A binder for this site on the omega subunit of DNA-directed RNA polymerase from Nitrosomonas eutropha faces a mixed chemical problem. The largely helical surface offers phenylalanine, leucine and valine side chains that favor burial, alongside arginines that need water or polar partners. The binder here is a nanobody, numbered sequentially along its chain and not by an antibody scheme. Every structure and binding outcome described comes from computation, not experiment.

Target sequence: MARITVEDCLKVIPNRFNMTLAATVRARQISVGSTPMIDAGRDKPIVIALRELAQKKYNENILNTIR

Starting nanobody: QVQLQESGGGLVQAGGSLRLSCAASGSLSNIIANGWYRQAPGKEREFVAGILSDGSTDYADSVKGRFTISRDNAKNTVYLQMNSLKPEDTAVYYCAVYKFPDYPTPGNPGRLIVYWGQGTQVTVSS

Predicted structure:
Amino acid sequence: MARITVEDCLKVIPNRFNMTLAATVRARQISVGSTPMIDAGRDKPIVIALRELAQKKYNENILNTIR
Amino acid sequence: QVQLQESGGGLVQAGGSLRLSCAASGSLSNIIANGWYRQAPGKEREFVAGILSDGSTDYADSVKGRFTISRDNAKNTVYLQMNSLKPEDTAVYYCAVYKFPDYPTPGNPGRLIVYWGQGTQVTVSS
């Protein structure tokens, strides 16, 4: 299981506010059935989303779906 | 549906202070973050400060150390304390609320809604 750090996530989305919003959106997608882009194990959706972000599986553009 | 009402704007001399308020009403469940943004004439709206549901905060570099965001959950109100104001802080200030819909959105399950206030003018004279 890969360790996440806030620093790794901030390299992808440098604004902490936007980084957390992006991870929250992705965690919601996972919670309602979207397939994780990593080996999720038994991690909770928010942990999966942060691990995905740290591995550059998505970026700030996930927020472009806000309406 | 969320309604936001900003207040506290006005005219102030450089070096002065103002406190903006943003009162929220309506359907307040599933709110994950509050923000303050500003837009000066001829410029794009820019992030000023944000506060997450866990209480953590973030600021634009241009306002760090001068502005403080805070939240009173009992009053459903978010504040922006603006100290050491400069003429370049002159703008219309908007509050924003980020929330998930009360019901899942088919085809867009991570949909995040942003609601905006009407804005309050802050003018800083030299």

At the start, the nanobody surrounds target Phe17 with Ala33 of CDR1, framework Phe47, Leu52 of CDR2 and Tyr98 of CDR3. Its Ile32 covers target Leu21 and Thr24, while the rest of CDR3 extends over target Val25, Arg28, Val32 and Ile66. Each design adds mutations to the template, the best nanobody so far, and is compared with it.

The first design changes Asp58 to Ser in CDR2 and Gly110 to Asn in CDR3, and predicted affinity is about the same. Ser58, like the aspartate, only grazes the target. Asn110 hydrogen-bonds to target Arg28, but binder Pro109 loses its packing on target Val32, possibly cancelling the gain. The template stays.

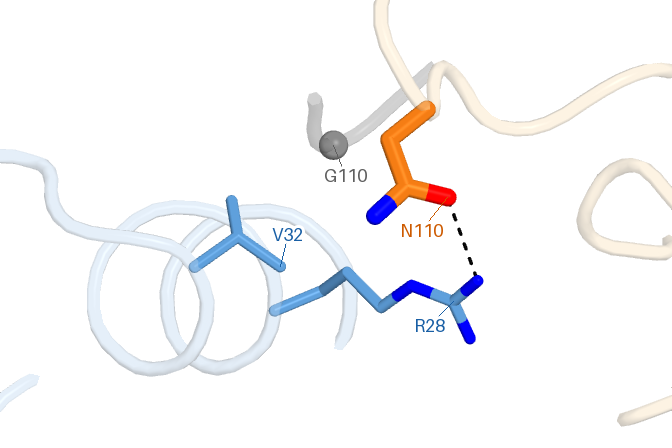
Gly110 to Asn near target Arg28 and Val32, with the old side chain gray, the new one orange and target residues blue. Throughout, dashed lines are the polar contacts of just the one model drawn; only those that persist from model to model count as bonds in the text.

Mutating Gly50 to Ile, Asp58 to Tyr and Phe100 to Ala gives a design expected to be a much weaker binder. No reliable complex emerges. Alanine removes the CDR3 ring that covers target Thr24, Val25 and Arg28, while both CDR2 mutations add bulk near target Phe17. Either change could be responsible.

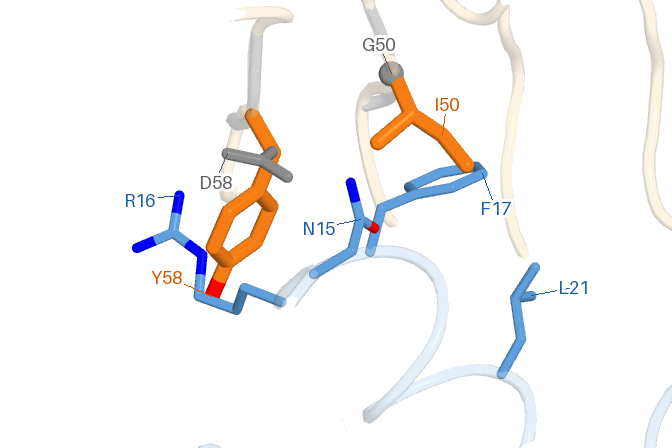
Asp58 to Tyr and Gly50 to Ile, overlaid on the template pose near target Arg16 and Phe17.

With Ala33 to Gly, Ile51 to Ser and Tyr98 to Trp, predicted affinity decreases sharply. All three original residues touch target Phe17, though Ile51 of CDR2 does so only lightly. Removing carbon at two positions and enlarging the third may spoil that fit, but the placement is too uncertain to tell.

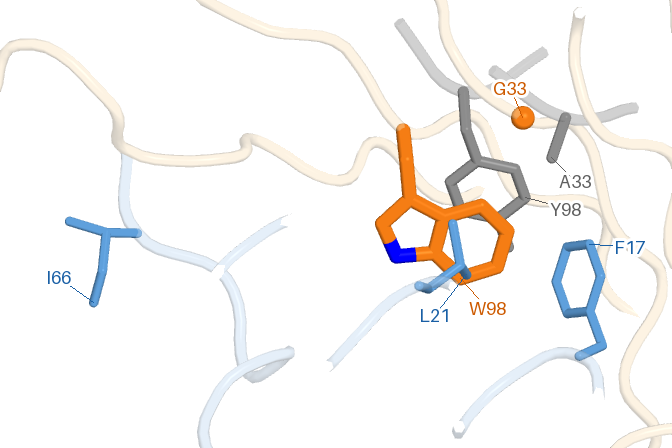
Tyr98 to Trp and Ala33 to Gly near target Phe17 and Leu21.

The design pairing Ile32 to Met with Tyr98 to Ser comes out far behind in the prediction. Both original side chains lie against target Leu21. Serine cannot replace an aromatic face and methionine is more flexible than isoleucine, which may explain why the model finds no convincing arrangement.

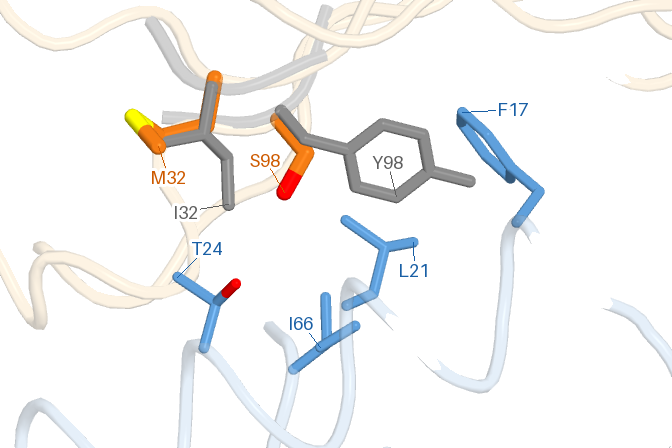
Tyr98 to Ser and Ile32 to Met, overlaid on the template pose near target Phe17, Leu21 and Thr24.

Three CDR3 mutations, Phe100 to Leu, Asn108 to Tyr and Val114 to Ile, leave predicted affinity essentially level. Leu100 keeps target Val25 and Arg28 but gives up Thr24. Tyr108 finds no lasting partner, and position 114 shifts from target Ile66 to Thr65. Binder Pro101 and Pro104 now engage target Arg28 and binder Asp58 meets target Phe17, perhaps offsetting the loss of target Val32. The template is unchanged.

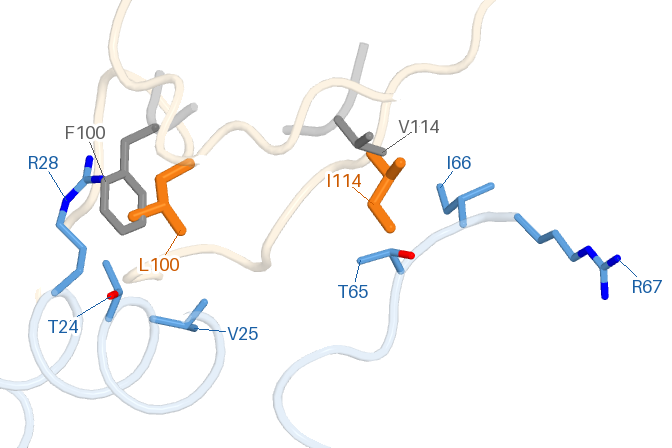
Phe100 to Leu and Val114 to Ile near target Val25, Arg28, Thr65 and Ile66.

Combining Asp58 to Ser, Gly110 to Ser and Val114 to Leu also makes little difference to the prediction. Ser58 settles against target Phe17, and Ser110 against target Arg28 and Gln29, while Leu114 lacks the valine's packing on target Ile66. This looks like an even trade, and none of it is kept.

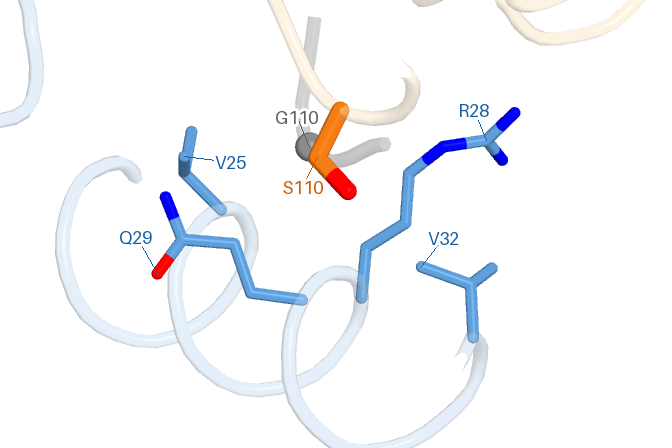
Gly110 to Ser near target Arg28 and Gln29.

Thr57 to His with Tyr98 to Lys is expected to be a weaker binder. Position 57 in CDR2 loses only a faint touch on target Arg16. Lysine still reaches target Leu21 but no longer covers Phe17, suggesting that a flexible, charged chain substitutes poorly for the ring.

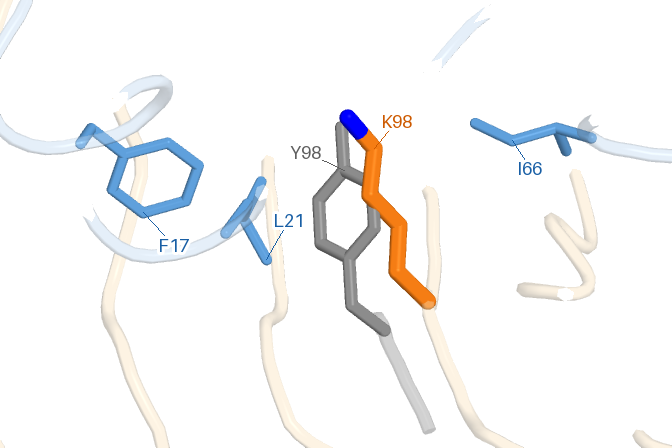
Tyr98 to Lys near target Phe17 and Leu21.

Predicted affinity decreases with Gly110 to Ser, Leu112 to Pro and Ile113 to Val, all in CDR3. Pro112 retains the leucine's partners, target Val25 and Ile66, and Val113 stays peripheral. Ser110 and binder Arg111 gain packing, while binder Pro109 leaves target Val32. These contacts do not clearly explain the drop, although proline may constrain the loop unfavorably.

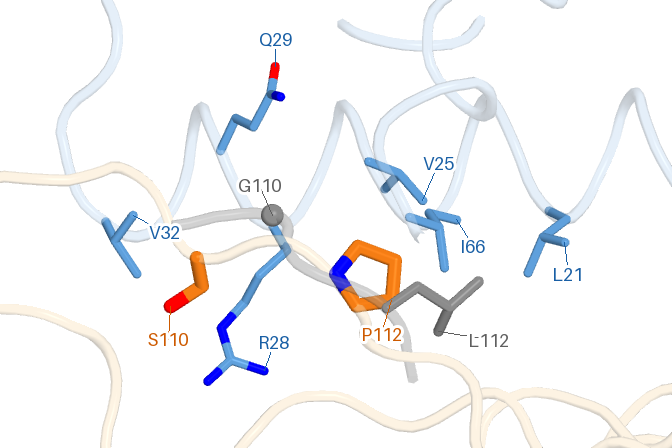
Leu112 to Pro and Gly110 to Ser near target Val25, Arg28 and Ile66.

With Leu52 to Phe and Asp58 to Glu in CDR2, predicted affinity increases. The phenylalanine keeps target Phe17 and Thr20 and extends to Leu21, covering more nonpolar surface. Glutamate, one carbon longer than aspartate, packs against target Arg16 and Phe17 and forms a salt bridge with that arginine. Both plausibly help, and this design becomes the template.

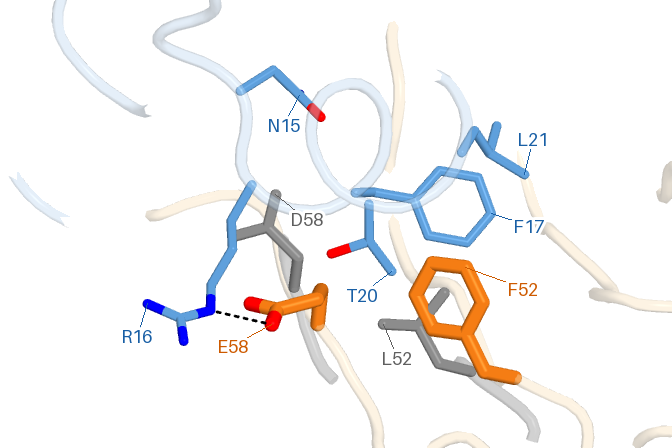
Leu52 to Phe and Asp58 to Glu near target Arg16, Phe17, Thr20 and Leu21.

A design carrying Phe52 to Leu, Tyr98 to Ser and Phe100 to Leu falls far behind in the prediction. On the target, Leu52 no longer reaches Leu21, Ser98 abandons Phe17 and only brushes Leu21, and Leu100 misses Thr24. The salt bridge and the contact with target Val32 also vanish. Removing three rings probably costs much more than binder Pro106 recovers against target Gly33.

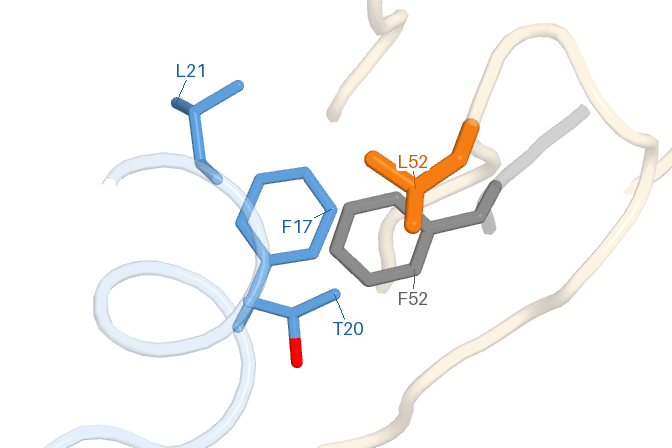
Phe52 to Leu near target Phe17, Thr20 and Leu21.

Ala33 to Met, Arg111 to Ile and Leu112 to Ile together lower predicted affinity steeply. In the template, Ala33 meets target Phe17, Leu112 meets target Val25, and Arg111 skims the target's C-terminus. Methionine may crowd the first contact and branched isoleucines may reshape CDR3, but there is no trustworthy structure to check.

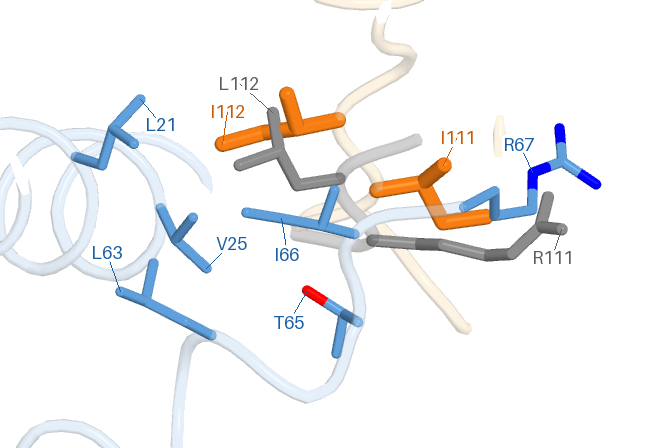
Leu112 to Ile and Arg111 to Ile near target Val25, Thr65 and Arg67.

Changing Ala33 to Phe, Phe52 to Met and Tyr98 to Leu yields what is expected to be a far weaker binder. All three positions border target Phe17, and the nanobody can no longer be placed reliably. The new residues are all hydrophobic, suggesting that shape matters here as well as greasiness.

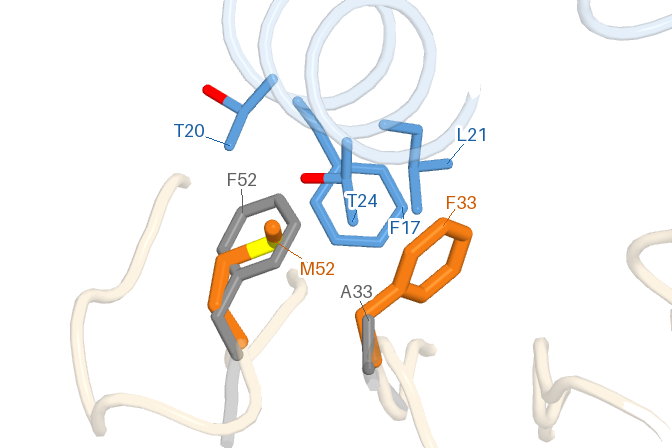
Phe52 to Met and Ala33 to Phe, overlaid on the template pose near target Phe17, Thr20 and Leu21.

For Tyr98 to Asn, Phe100 to Asn and Leu112 to Phe, the prediction shows a large decrease in affinity. Small polar amides replace rings that cover target Phe17, Leu21 and Val25, probably leaving that surface poorly matched. Even with a new ring at 112, the binding geometry is unresolved.

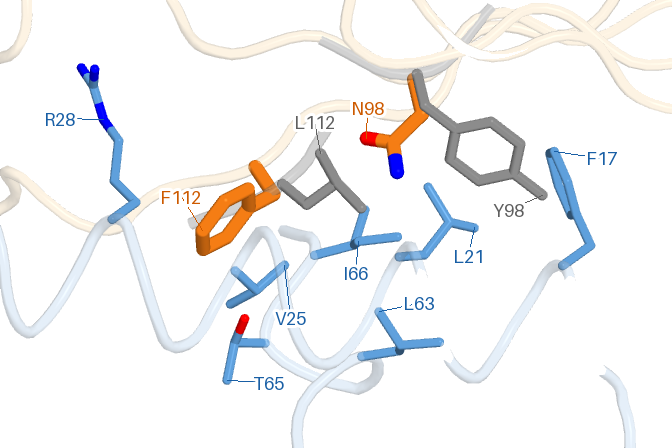
Leu112 to Phe and Tyr98 to Asn, overlaid on the template pose near target Phe17, Leu21 and Val25.

The design with Glu58 to Arg, Tyr98 to Asn and Pro101 to Glu comes out far behind in the prediction, without a dependable pose. Arginine puts a like charge where glutamate pairs with target Arg16, and the ring at 98 is gone again. Pro101 has no stable target contact, though it may shape CDR3.

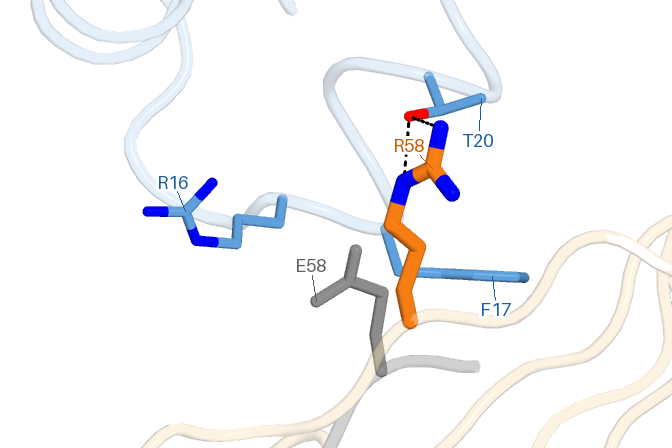
Glu58 to Arg near target Arg16 and Phe17.

Predicted affinity decreases greatly with Ala33 to Tyr and Phe100 to Tyr. Position 100 gains just a hydroxyl near target Thr24, Val25 and Arg28, whereas position 33 gains a whole ring against target Phe17. Crowding at 33 seems the likelier cause, but the uncertain model cannot separate them.

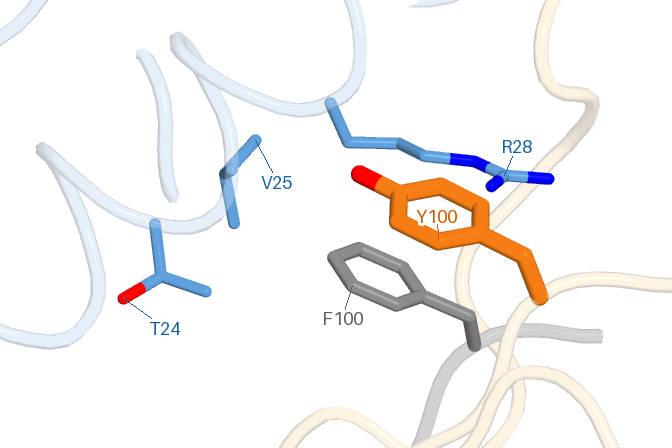
Phe100 to Tyr near target Thr24, Val25 and Arg28.

Tyr98 to Ser, Phe100 to Leu and Asn108 to Ser make a much weaker binder in the prediction, with no settled orientation. Asn108 only skirts target Thr65, and Leu100 appeared earlier in a neutral design. Suspicion therefore falls on losing the tyrosine's cover of target Phe17 and Leu21.

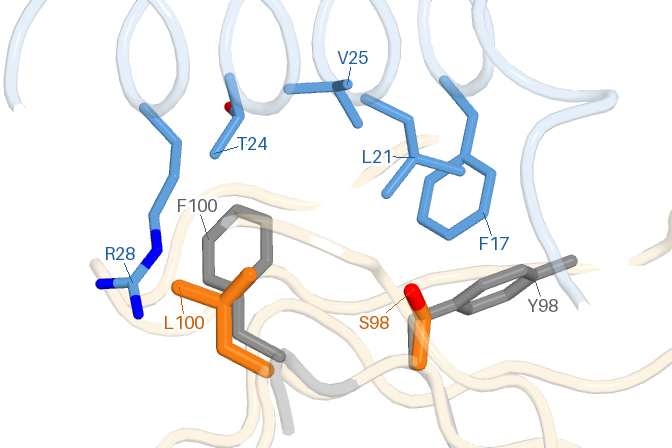
Phe100 to Leu and Tyr98 to Ser, overlaid on the template pose near target Phe17, Leu21 and Val25.

When Tyr98 to Met accompanies Gly110 to Phe, predicted affinity drops heavily and no credible complex forms. Methionine is nonpolar but offers target Phe17 no flat face. Phenylalanine may also be too large for the spot where glycine sits near target Val25, Arg28 and Gln29.

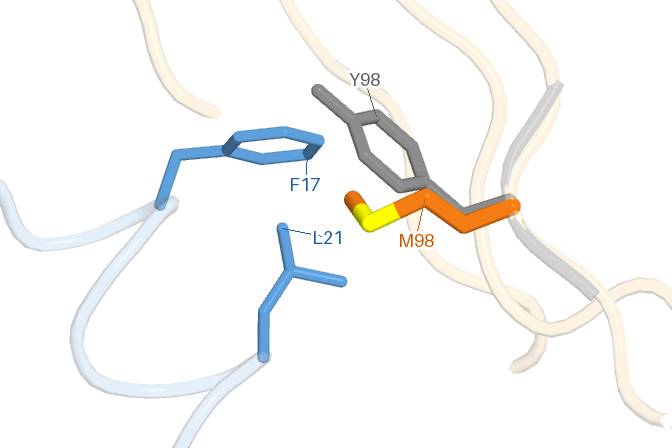
Tyr98 to Met, overlaid on the template pose near target Phe17 and Leu21.

The design with Ser56 to Leu, Glu58 to Tyr and Leu112 to Ala comes out ahead in the prediction and becomes the template. Position 56 in CDR2 still has no persistent target contact. Tyr58 gives up the salt bridge but keeps packing on target Arg16 and Phe17 and hydrogen-bonds to target Thr20. Ala112 trades target Val25 for Ile66, and binder Val114 gains target Arg67, although binder Arg111 now lies near that like charge. No mutation is isolated, but Tyr58's presence here suggests that its companions or the older template caused the earlier setback with it.

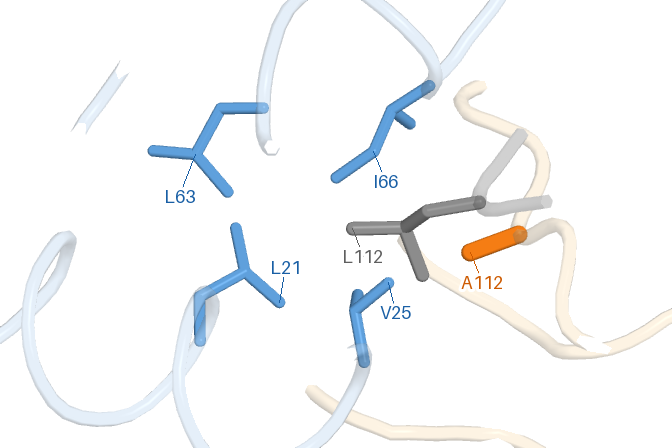
Leu112 to Ala near target Val25 and Ile66.

This is the best design overall, with a confidently modelled interface and a predicted affinity far above the start. It carries Phe52, Leu56, Tyr58 and Ala112.

Final nanobody: QVQLQESGGGLVQAGGSLRLSCAASGSLSNIIANGWYRQAPGKEREFVAGIFSDGLTYYADSVKGRFTISRDNAKNTVYLQMNSLKPEDTAVYYCAVYKFPDYPTPGNPGRAIVYWGQGTQVTVSS

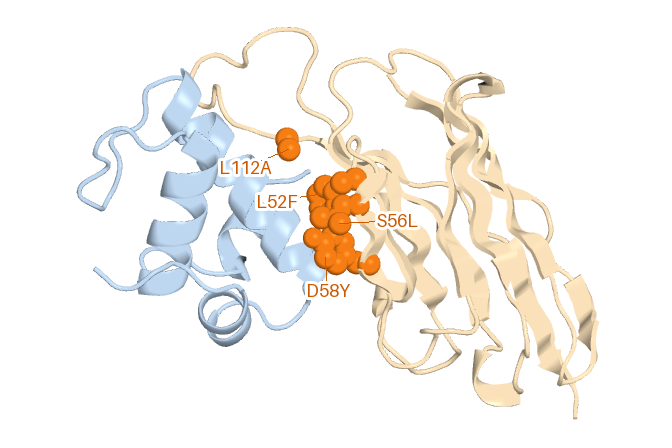
The whole final complex, with the target pale blue, the nanobody pale orange and side chains that differ from the start as orange spheres.

The predictions favor a binder that encloses target Phe17 and Leu21 with aromatic side chains, here Phe47, Phe52 and Tyr98, around a small Ala33. Every design that replaces Tyr98 or Ala33 falls behind in the prediction, although neither is ever mutated alone. Position 58 appears to benefit from reaching target Arg16 and Phe17 while making a polar bond, as glutamate and tyrosine both do.

Along the helix, the predictions favor keeping binder Ile32 against target Thr24, a sizeable hydrophobe at 100 against target Arg28, and Pro109 against target Val32. Compact nonpolar residues at 112 and 114 suit target Ile66, and extra polar contact at 110 brings no evident gain. They argue for avoiding bulk at 33, small or polar replacements for the interface rings and, more tentatively, proline at 112 or a positive charge facing target Arg16.